# Design review: a minibinder for 4-oxalocrotonate tautomerase

The starting design is a helical minibinder of 94 residues with no reliably predicted position on its target, 4-oxalocrotonate tautomerase from Burkholderiales. Every structure and binding verdict here is computed rather than measured.

Target sequence: MPVIHILHRHTGDGVSSLLQQVCEAVCAVSDIPRDKVWAFWHPIDPALAWRADWNREPGGGPIVRIFCRRSHSAARVQGIAAAVRSTLAAALGCGFSTVFVQVIRVEDEEVFSVG

Starting design: HRTYQEIAEDLIRQARERMSEDDFNELVRQLRELVAREFGVSPNISEEELIAYLAGDGGDDLDLALAVGVTSAKKNGYDELAEILKKLLEERAQ

A model of the two together, with the target as the first chain:
Amino acid sequence: MPVIHILHRHTGDGVSSLLQQVCEAVCAVSDIPRDKVWAFWHPIDPALAWRADWNREPGGGPIVRIFCRRSHSAARVQGIAAAVRSTLAAALGCGFSTVFVQVIRVEDEEVFSVG
Amino acid sequence: HRTYQEIAEDLIRQARERMSEDDFNELVRQLRELVAREFGVSPNISEEELIAYLAGDGGDDLDLALAVGVTSAKKNGYDELAEILKKLLEERAQ
């Protein structure tokens, strides 16, 4: 952990590179090992999603859910969220405030790590 | 307990002191673009205006700018700068 889910209308080429950039930014600010950070892209059909348009074009930014251990400090979680938001805002050409992030804490004993 | 203005100024100062001119200019360009999109302004803002925008709005923009700085520093091999900026990000979160 963290495990990062990105919901956005964007699909196609470059998503794999963007997911790598997100994970690298998270590692850089948090010192979490590279093999413990996950990022997933969930393409959303724009016809099946709605929210108020905060910017007229290209529209709003992604919805992001980040699963972190309960034991992660508030400062570490805040840094992780900042790294994800800034990386996505830069890559997608949207404002910082348009990248919505929810952090969901998981009890450490309920996390069964791979590897 | 430094103000958001003081932390934003320190971000720019530390980067200027430690990065090559080209790497520093690219970092500042990235920060200007992000601020321009966030606030609906021209990216051709002065460095003083950039700092003021980063210092505003409860520190959220500052946290994002520090995260950009840490990432840029690590990518370009400025490990000492990356550690300094991580400490500023931690300080801001306290």
């Amino acid at each position: 952990m963290p495990v990062i889910h990105i919901l956005h209308r964007h699909t196609g080429d470059g998503v794999s590179s963007l997911l790598q950039q997100v994970c690298e930014a998270v590692c850089a600010v948090s010192d979490i090992p590279r093999d413990k950070v996950w990022a997933f892209w969930h393409p959303i059909d724009p016809a099946l999603a709605w929210r108020a348009d905060w910017n007229r074009e290209p529209g709003g930014g992604p919805i992001v859910r980040i699963f972190c251990r309960r034991s992660h400090s508030a400062a570490r979680v805040q840094g992780i969220a900042a790294a994800v938001r800034s990386t996505l805002a830069a890559a997608l050409g949207c404002g910082f405030s348009t990248v919505f992030v929810q952090v969901i804490r998981v009890e450490d004993e309920e996390v069964f790590s791979v590897g | 307990h430094r103000t958001y203005q003081e932390i934003a100024e320190d971000l720019i100062r530390q980067a200027r002191e430690r990065m090559s001119e080209d790497d520093f200019n690219e970092l500042v360009r990235q920060l200007r673009e992000l601020v321009a999109r966030e606030f609906g302004v021209s990216p051709n803002i002065s460095e003083e205006e950039l700092i003021a925008y980063l210092a505003g709005d409860g520190g959220d923009d500052l946290d994002l700018a520090l995260a950009v700085g840490v990432t840029s520093a690590k990518k370009n091999g400025y490990d000492e700068l990356a550690e300094i900026l991580k400490k500023l990000l931690e300080e801001r979160a306290q």

Each step changes the binder and compares the result with the parent, the best design up to that point.

## Step 1: Leu64 to Asn

Checked in silico, Leu64 to Asn looks like a downgrade. The change puts a polar amide in place of a hydrophobic side chain on helix 4. Neither design docks convincingly, so contacts cannot explain the result, and the starting design remains the parent.

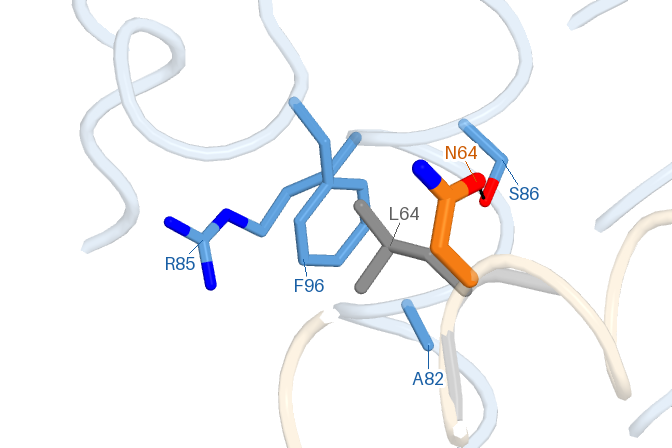
Leu64 to Asn, with the old side chain in gray, the new one in orange, and target Ala82, Arg85, Ser86 and Phe96 in blue. Only one of the repeated predictions is pictured each time, with dashes for its possible hydrogen bonds; the description keeps to bonds found in a majority of the models.

## Step 2: Leu34 to Ile and Arg92 to Lys

The variant with Leu34 to Ile and Arg92 to Lys is predicted to bind less tightly than the parent. Both changes are conservative, keeping a hydrophobe on helix 2 and a positive charge on helix 5. There is no dependable interface to interpret, and both are dropped.

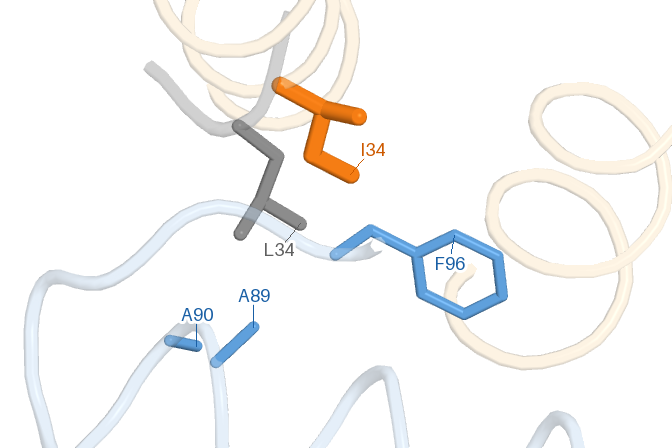
Leu34 to Ile, with target Ala89, Ala90 and Phe96.

## Step 3: Leu34 to Ile

Leu34 to Ile alone is expected to weaken binding, so it is unfavorable even without Lys92. Isoleucine branches next to the backbone and may suit helix 2 less well, though the binder's placement is too uncertain to say more.

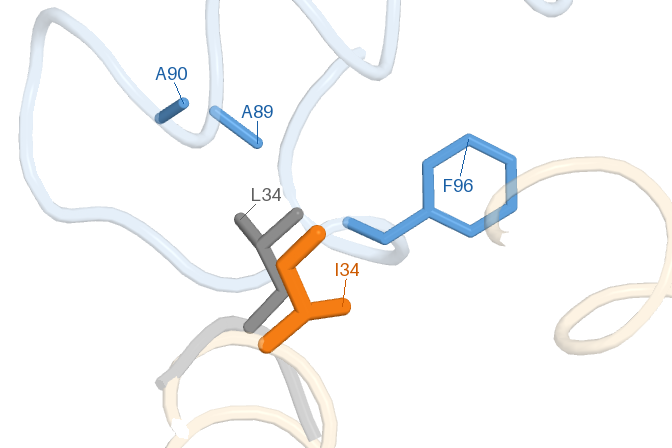
Leu34 to Ile, shown with target Ala89, Ala90 and Phe96.

## Step 4: Leu34 to Val

In silico, Leu34 to Val comes out as a downgrade. Valine shares isoleucine's branching, which fits the same inference about the helix, again without contacts to support it. Leu34 stays.

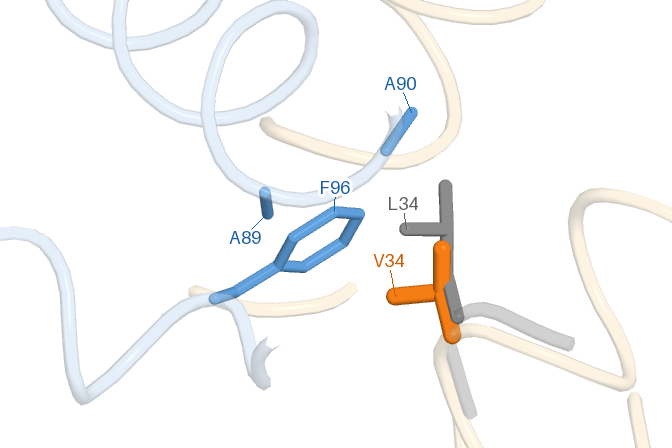
Leu34 to Val, with target Ala89, Ala90 and Phe96.

## Step 5: Arg37 to Gln

The Arg37 to Gln variant is modelled as binding less tightly than the parent. Helix 2 loses a long, positively charged side chain, but with neither design settled on the target, the cause is unclear. Arg37 stays.

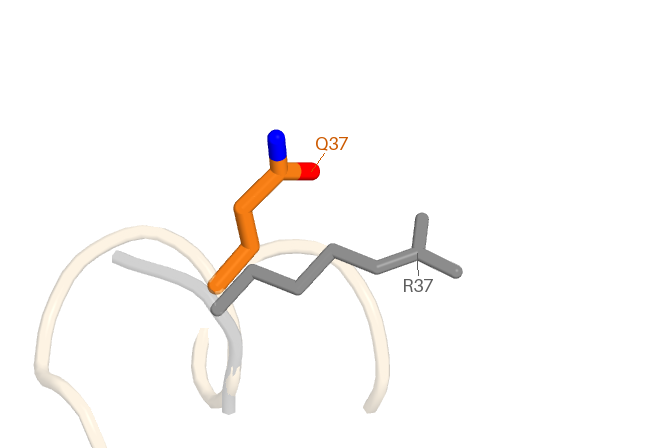
Arg37 to Gln, with the old binder laid onto the new pose and no target residue near enough to draw.

## Step 6: Ala67 to Leu and Lys74 to Gln

Ala67 to Leu with Lys74 to Gln is expected to weaken binding. The pair adds bulk and removes a charge on helix 4. Docking remains uncertain, the two effects cannot be separated, and neither change is kept.

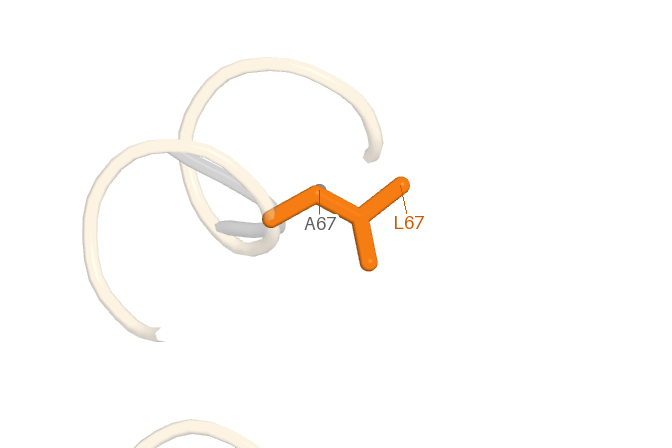
Ala67 to Leu, with the old binder laid onto the new pose and no target residue within drawing range.

## Step 7: Asp63 to Met

Checked computationally, Asp63 to Met looks like a large upgrade. The binder now takes a well-defined position, with Met63 on helix 4 resting against target Ala82. A flexible hydrophobe probably suits this nonpolar spot on the target's helix better than a carboxylate, which is costly to shield from water. This variant becomes the parent.

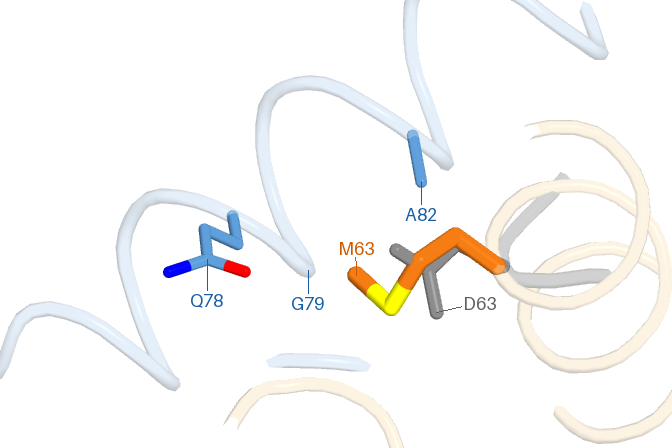
Asp63 to Met, with target Gln78, Gly79 and Ala82.

## Step 8: Val70 to Ile and Lys86 to His

With Val70 to Ile and Lys86 to His, the design is predicted to bind more tightly than the parent. Ile70 on helix 4 meets target Ala28 and Val29 as valine does, but with an extra carbon. On helix 5, His86 keeps lysine's contact with target Val29 and trades its salt bridge to target Asp31 for hydrogen bonds to the backbone of target Ala28 and Val29.

Binder Lys74 takes over the bridge to target Asp31 and also bonds to the backbone of target Ala28. This step alone cannot divide the credit, and both changes carry forward.

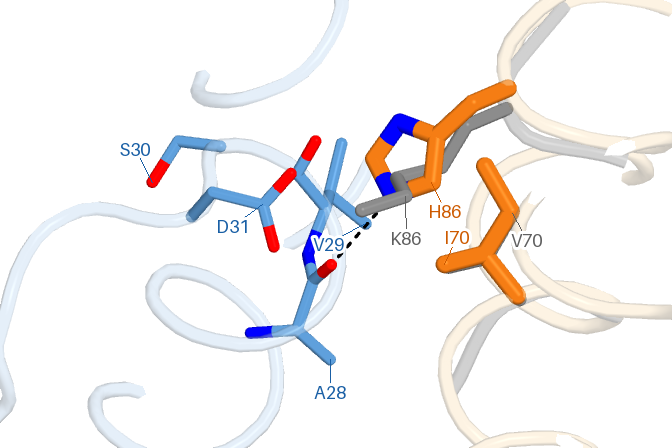
Val70 to Ile and Lys86 to His, with target Ala28, Val29, Ser30 and Asp31.

## Step 9: Ile70 to Val

Ile70 to Val is expected to weaken binding sharply. With His86 still present, this reversal is enough to leave the binder without a clear position. Isoleucine therefore matters in this parent, perhaps because it fills the space against target Ala28 and Val29 more fully. Ile70 stays.

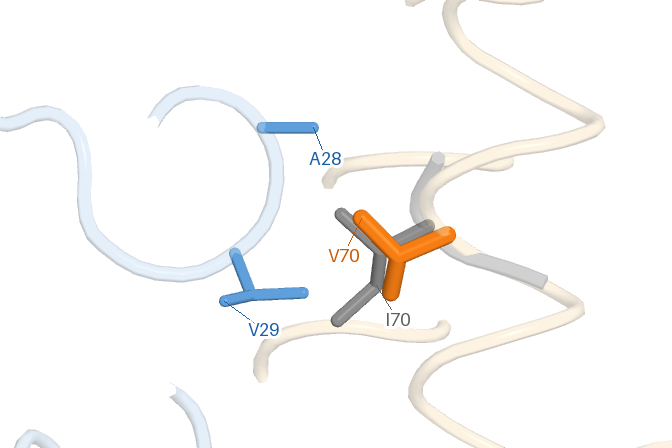
Ile70 to Val, with target Ala28 and Val29.

## Step 10: Ala67 to Ile

In silico, Ala67 to Ile looks like a major downgrade. In the parent, Ala67 lies against target Ala82 and Ala83, while the variant cannot be placed reliably. Facing alanines let helices approach closely, and isoleucine probably holds them apart. Ala67 stays.

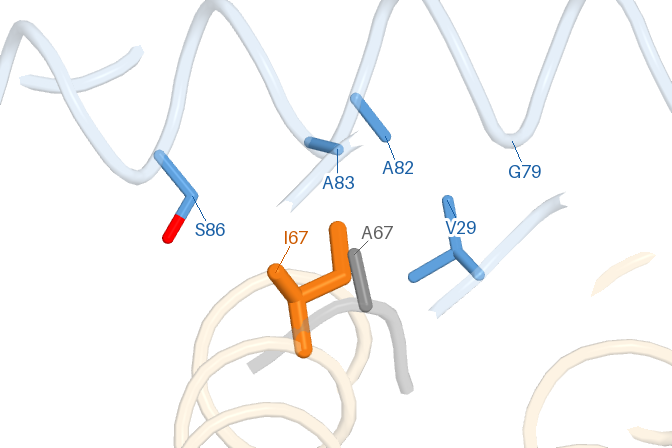
Ala67 to Ile, with target Val29, Gly79, Ala82, Ala83 and Ser86.

## Step 11: Arg37 to Ile and Asp61 to Trp

The variant with Arg37 to Ile and Asp61 to Trp is computed to bind less tightly than the parent. Position 37 still touches target loop residues Gly93 and Cys94, and position 61 on helix 4 still touches target Phe96.

Elsewhere, binder Leu34 gains contact with target Ala89 and Ala90, but binder Glu38 loses its packing against target Phe96, and binder Leu64 loses target Ala82 and Arg85. This rearrangement may account for the decline. Either change could be responsible, and both are dropped.

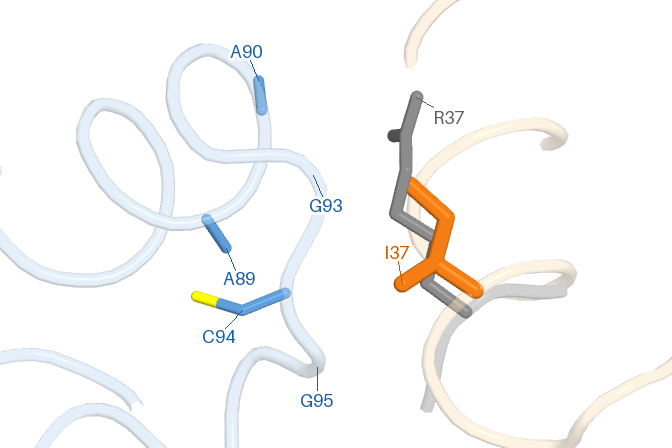
Arg37 to Ile, with target Ala89, Ala90, Gly93, Cys94 and Gly95.

## Step 12: Glu38 to Arg and Ala93 to Lys

Glu38 to Arg with Ala93 to Lys is expected to weaken binding greatly. In the parent, Glu38 on helix 2 lies against target Phe96 and Ser97, hydrogen bonding to both backbones and the serine side chain. Ala93 on helix 5 touches target Ala75.

The variant has no settled placement and is dropped. Arginine cannot accept hydrogen bonds as glutamate does, and lysine may crowd a close contact, so either could be the cause.

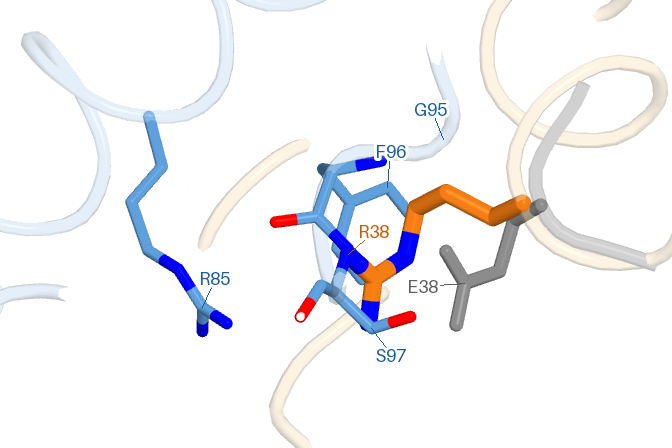
Glu38 to Arg, laid onto the parent's pose, with target Arg85, Gly95, Phe96 and Ser97.

## Step 13: Leu64 to Trp

Checked in silico, Leu64 to Trp looks like a severe downgrade. Leu64 sits among target Ala82, Arg85, Ser86 and Phe96, and with tryptophan the docking becomes uncertain. The indole is probably too large for that space. Leu64 stays.

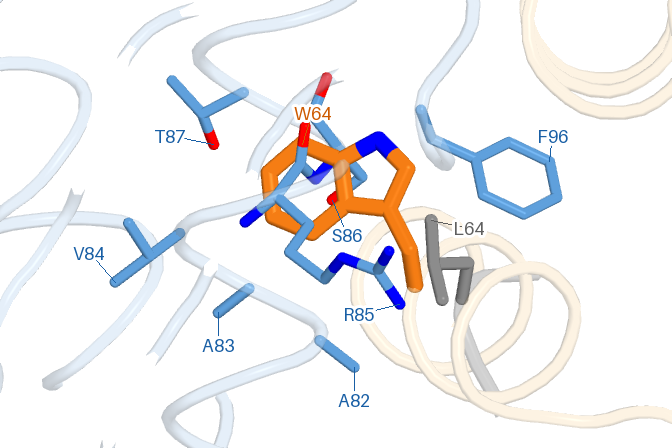
Leu64 to Trp, laid onto the parent's pose, with target Ala82 through Thr87 and Phe96.

## Step 14: Leu34 to Tyr

The Leu34 to Tyr variant is predicted to bind far less tightly than the parent. Leu34 only grazes target Ser86, Ala89 and Phe96. Tyrosine presses against target Ser86 and Ala90 and bonds to that serine's backbone, while binder Leu64 loses contact with target Arg85. The added contacts do not explain so large a drop, though the ring may disturb the neighboring fit. Leu34 stays.

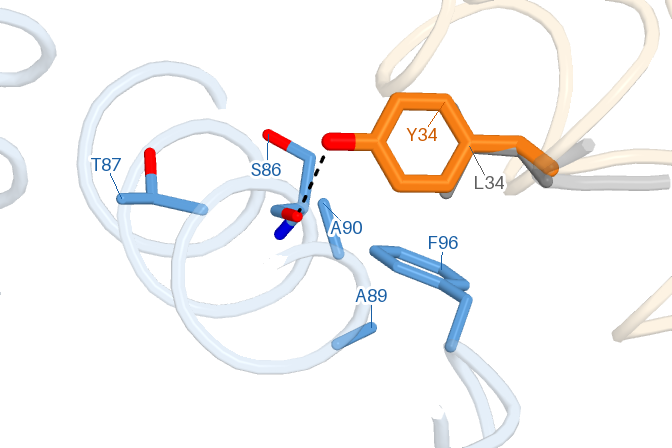
Leu34 to Tyr, with target Ser86, Thr87, Ala89, Ala90 and Phe96.

## Step 15: Asp61 to Ala

Asp61 to Ala is expected to improve binding greatly. Alanine keeps the contact with target Phe96, which binder Asp60 now also touches, and binder Arg37 reaches target Ala90. Binder Met63 and Ala67 lose contact with target Ala82 and Ala83, respectively.

A small, helix-friendly side chain plausibly suits the aromatic ring better than a carboxylate. Size may matter too, although the tryptophan in step 11 comes with a second change. This variant becomes the parent.

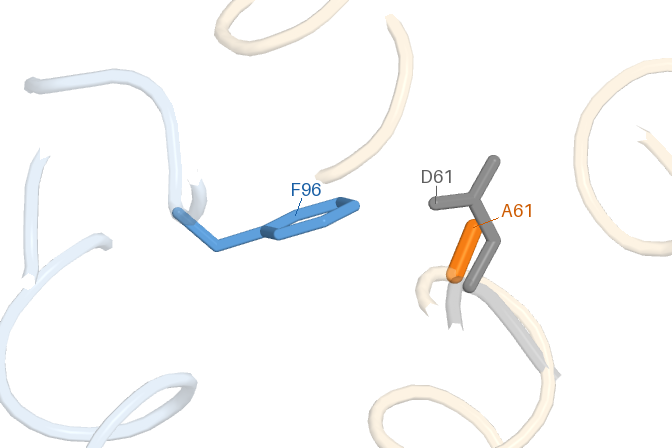
Asp61 to Ala, with target Phe96.

## Step 16: Ala67 to Arg

Computationally, Ala67 to Arg looks like a large downgrade. The parent's Ala67 rests on target Ala82, whereas the variant finds no dependable position. As with isoleucine, lack of room is the likely reason, perhaps compounded by burying a charge. Ala67 stays.

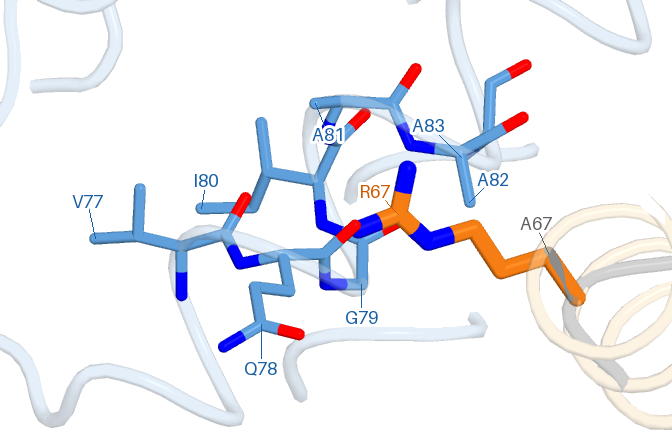
Ala67 to Arg, laid onto the parent's pose, with target Val77 through Ala83.

## Step 17: Leu89 to Lys and Ala93 to Ser

With Leu89 to Lys and Ala93 to Ser, the design is modelled as binding much less tightly than the parent. Leu89 covers target Gly79 and Ala93 meets target Ala75, but the variant no longer docks clearly. This face of helix 5 probably needs to stay nonpolar. Neither change is isolated, and both are dropped.

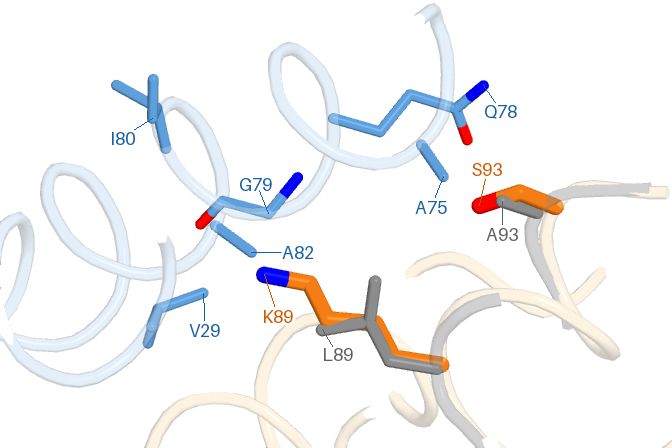
Leu89 to Lys and Ala93 to Ser, laid onto the parent's pose, with target Val29, Ala75, Gln78 and Gly79.

## Step 18: Arg37 to Val and Glu38 to Arg

Arg37 to Val with Glu38 to Arg is expected to weaken binding severely. The parent's Arg37 lies along target Ala90, Gly93 and Cys94 and bonds to the cysteine's backbone, while Glu38 bonds to target Phe96 and Ser97. The variant has no reliable placement and is dropped. Glu38 to Arg is the common suspect here and in step 12, but is not tested alone.

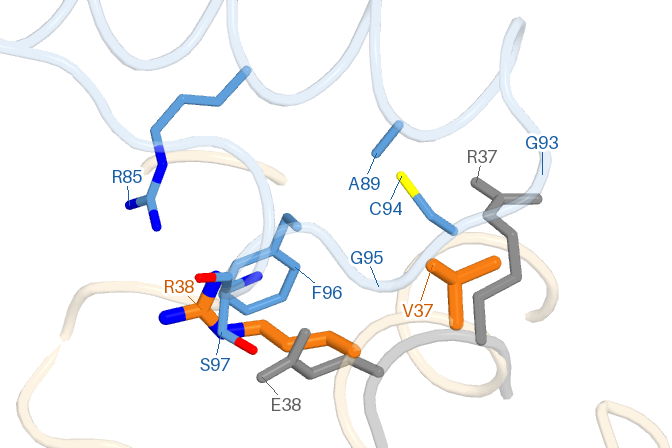
Arg37 to Val and Glu38 to Arg, laid onto the parent's pose, with target Arg85, Ala89 and Gly93 through Ser97.

## Step 19: Leu64 to Asn

Checked in silico on this parent, Leu64 to Asn looks like a wash. Asparagine keeps leucine's contacts with target Ala82, Ser86 and Phe96, loses target Arg85, and bonds to the serine's backbone. Binder Glu38, Met63 and Ala67 gain contact with target Gly95, Ala82 and Ala83, respectively.

These gains may offset the lost hydrophobic surface, and the parent is retained. The contrast with step 1 shows that a change's predicted effect depends on the surrounding design.

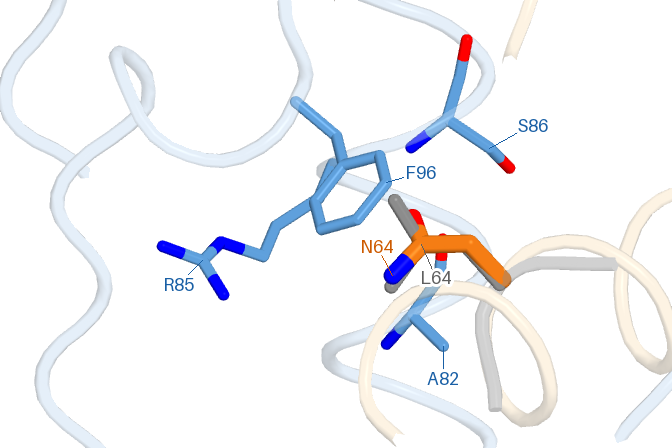
Leu64 to Asn, with target Ala82, Arg85, Ser86 and Phe96.

## Asp61 to Ala, Asp63 to Met, Val70 to Ile and Lys86 to His combined

The best design in the series is the step 15 variant, which carries these four changes. It has a well-defined modelled interface and is predicted to bind far better than the start.

Final design: HRTYQEIAEDLIRQARERMSEDDFNELVRQLRELVAREFGVSPNISEEELIAYLAGDGGDALMLALAVGITSAKKNGYDELAEILHKLLEERAQ

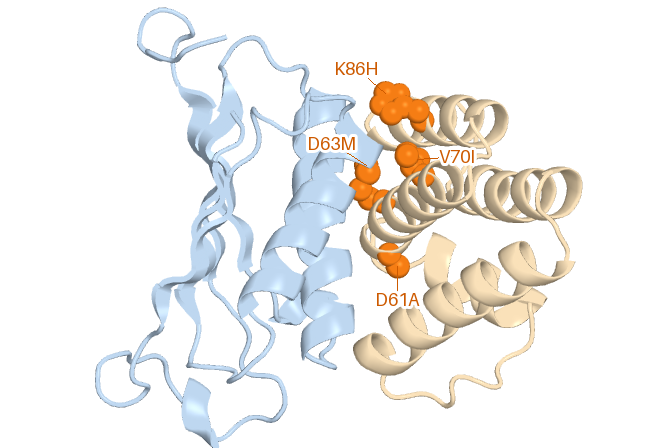
The whole final complex, with the target in pale blue, the binder in pale orange, and side chains that differ from the start as orange spheres.

## What this target wants from a binder

The predictions favor a close, largely nonpolar fit along binder helix 4: small Ala61 beside target Phe96, hydrophobic Met63 against target Gln78, small Ala67 against target Ala82, and Ile70 against target Val29. Position 64 takes a medium-sized side chain, with leucine and asparagine about equal in the final design. Binder Thr71, Leu89 and Ala93 extend the packing to target Ala25, Gly79 and Ala75, respectively.

Polar contacts flank this surface. On one side, binder Arg37 and Glu38 bond to the target backbone at Cys94, Phe96 and Ser97. On the other, binder Lys74 and His86 bond to the target backbone at Ala28 and Val29, and the lysine pairs with target Asp31. Their individual contributions to this interface are not isolated.

The predictions argue against aspartate at binder positions 61 and 63, tryptophan at 64, bulk at 67, valine at 70, and isoleucine, valine or tyrosine in place of Leu34. Paired changes also suggest avoiding a charge reversal at 38 and polar side chains at 89 and 93.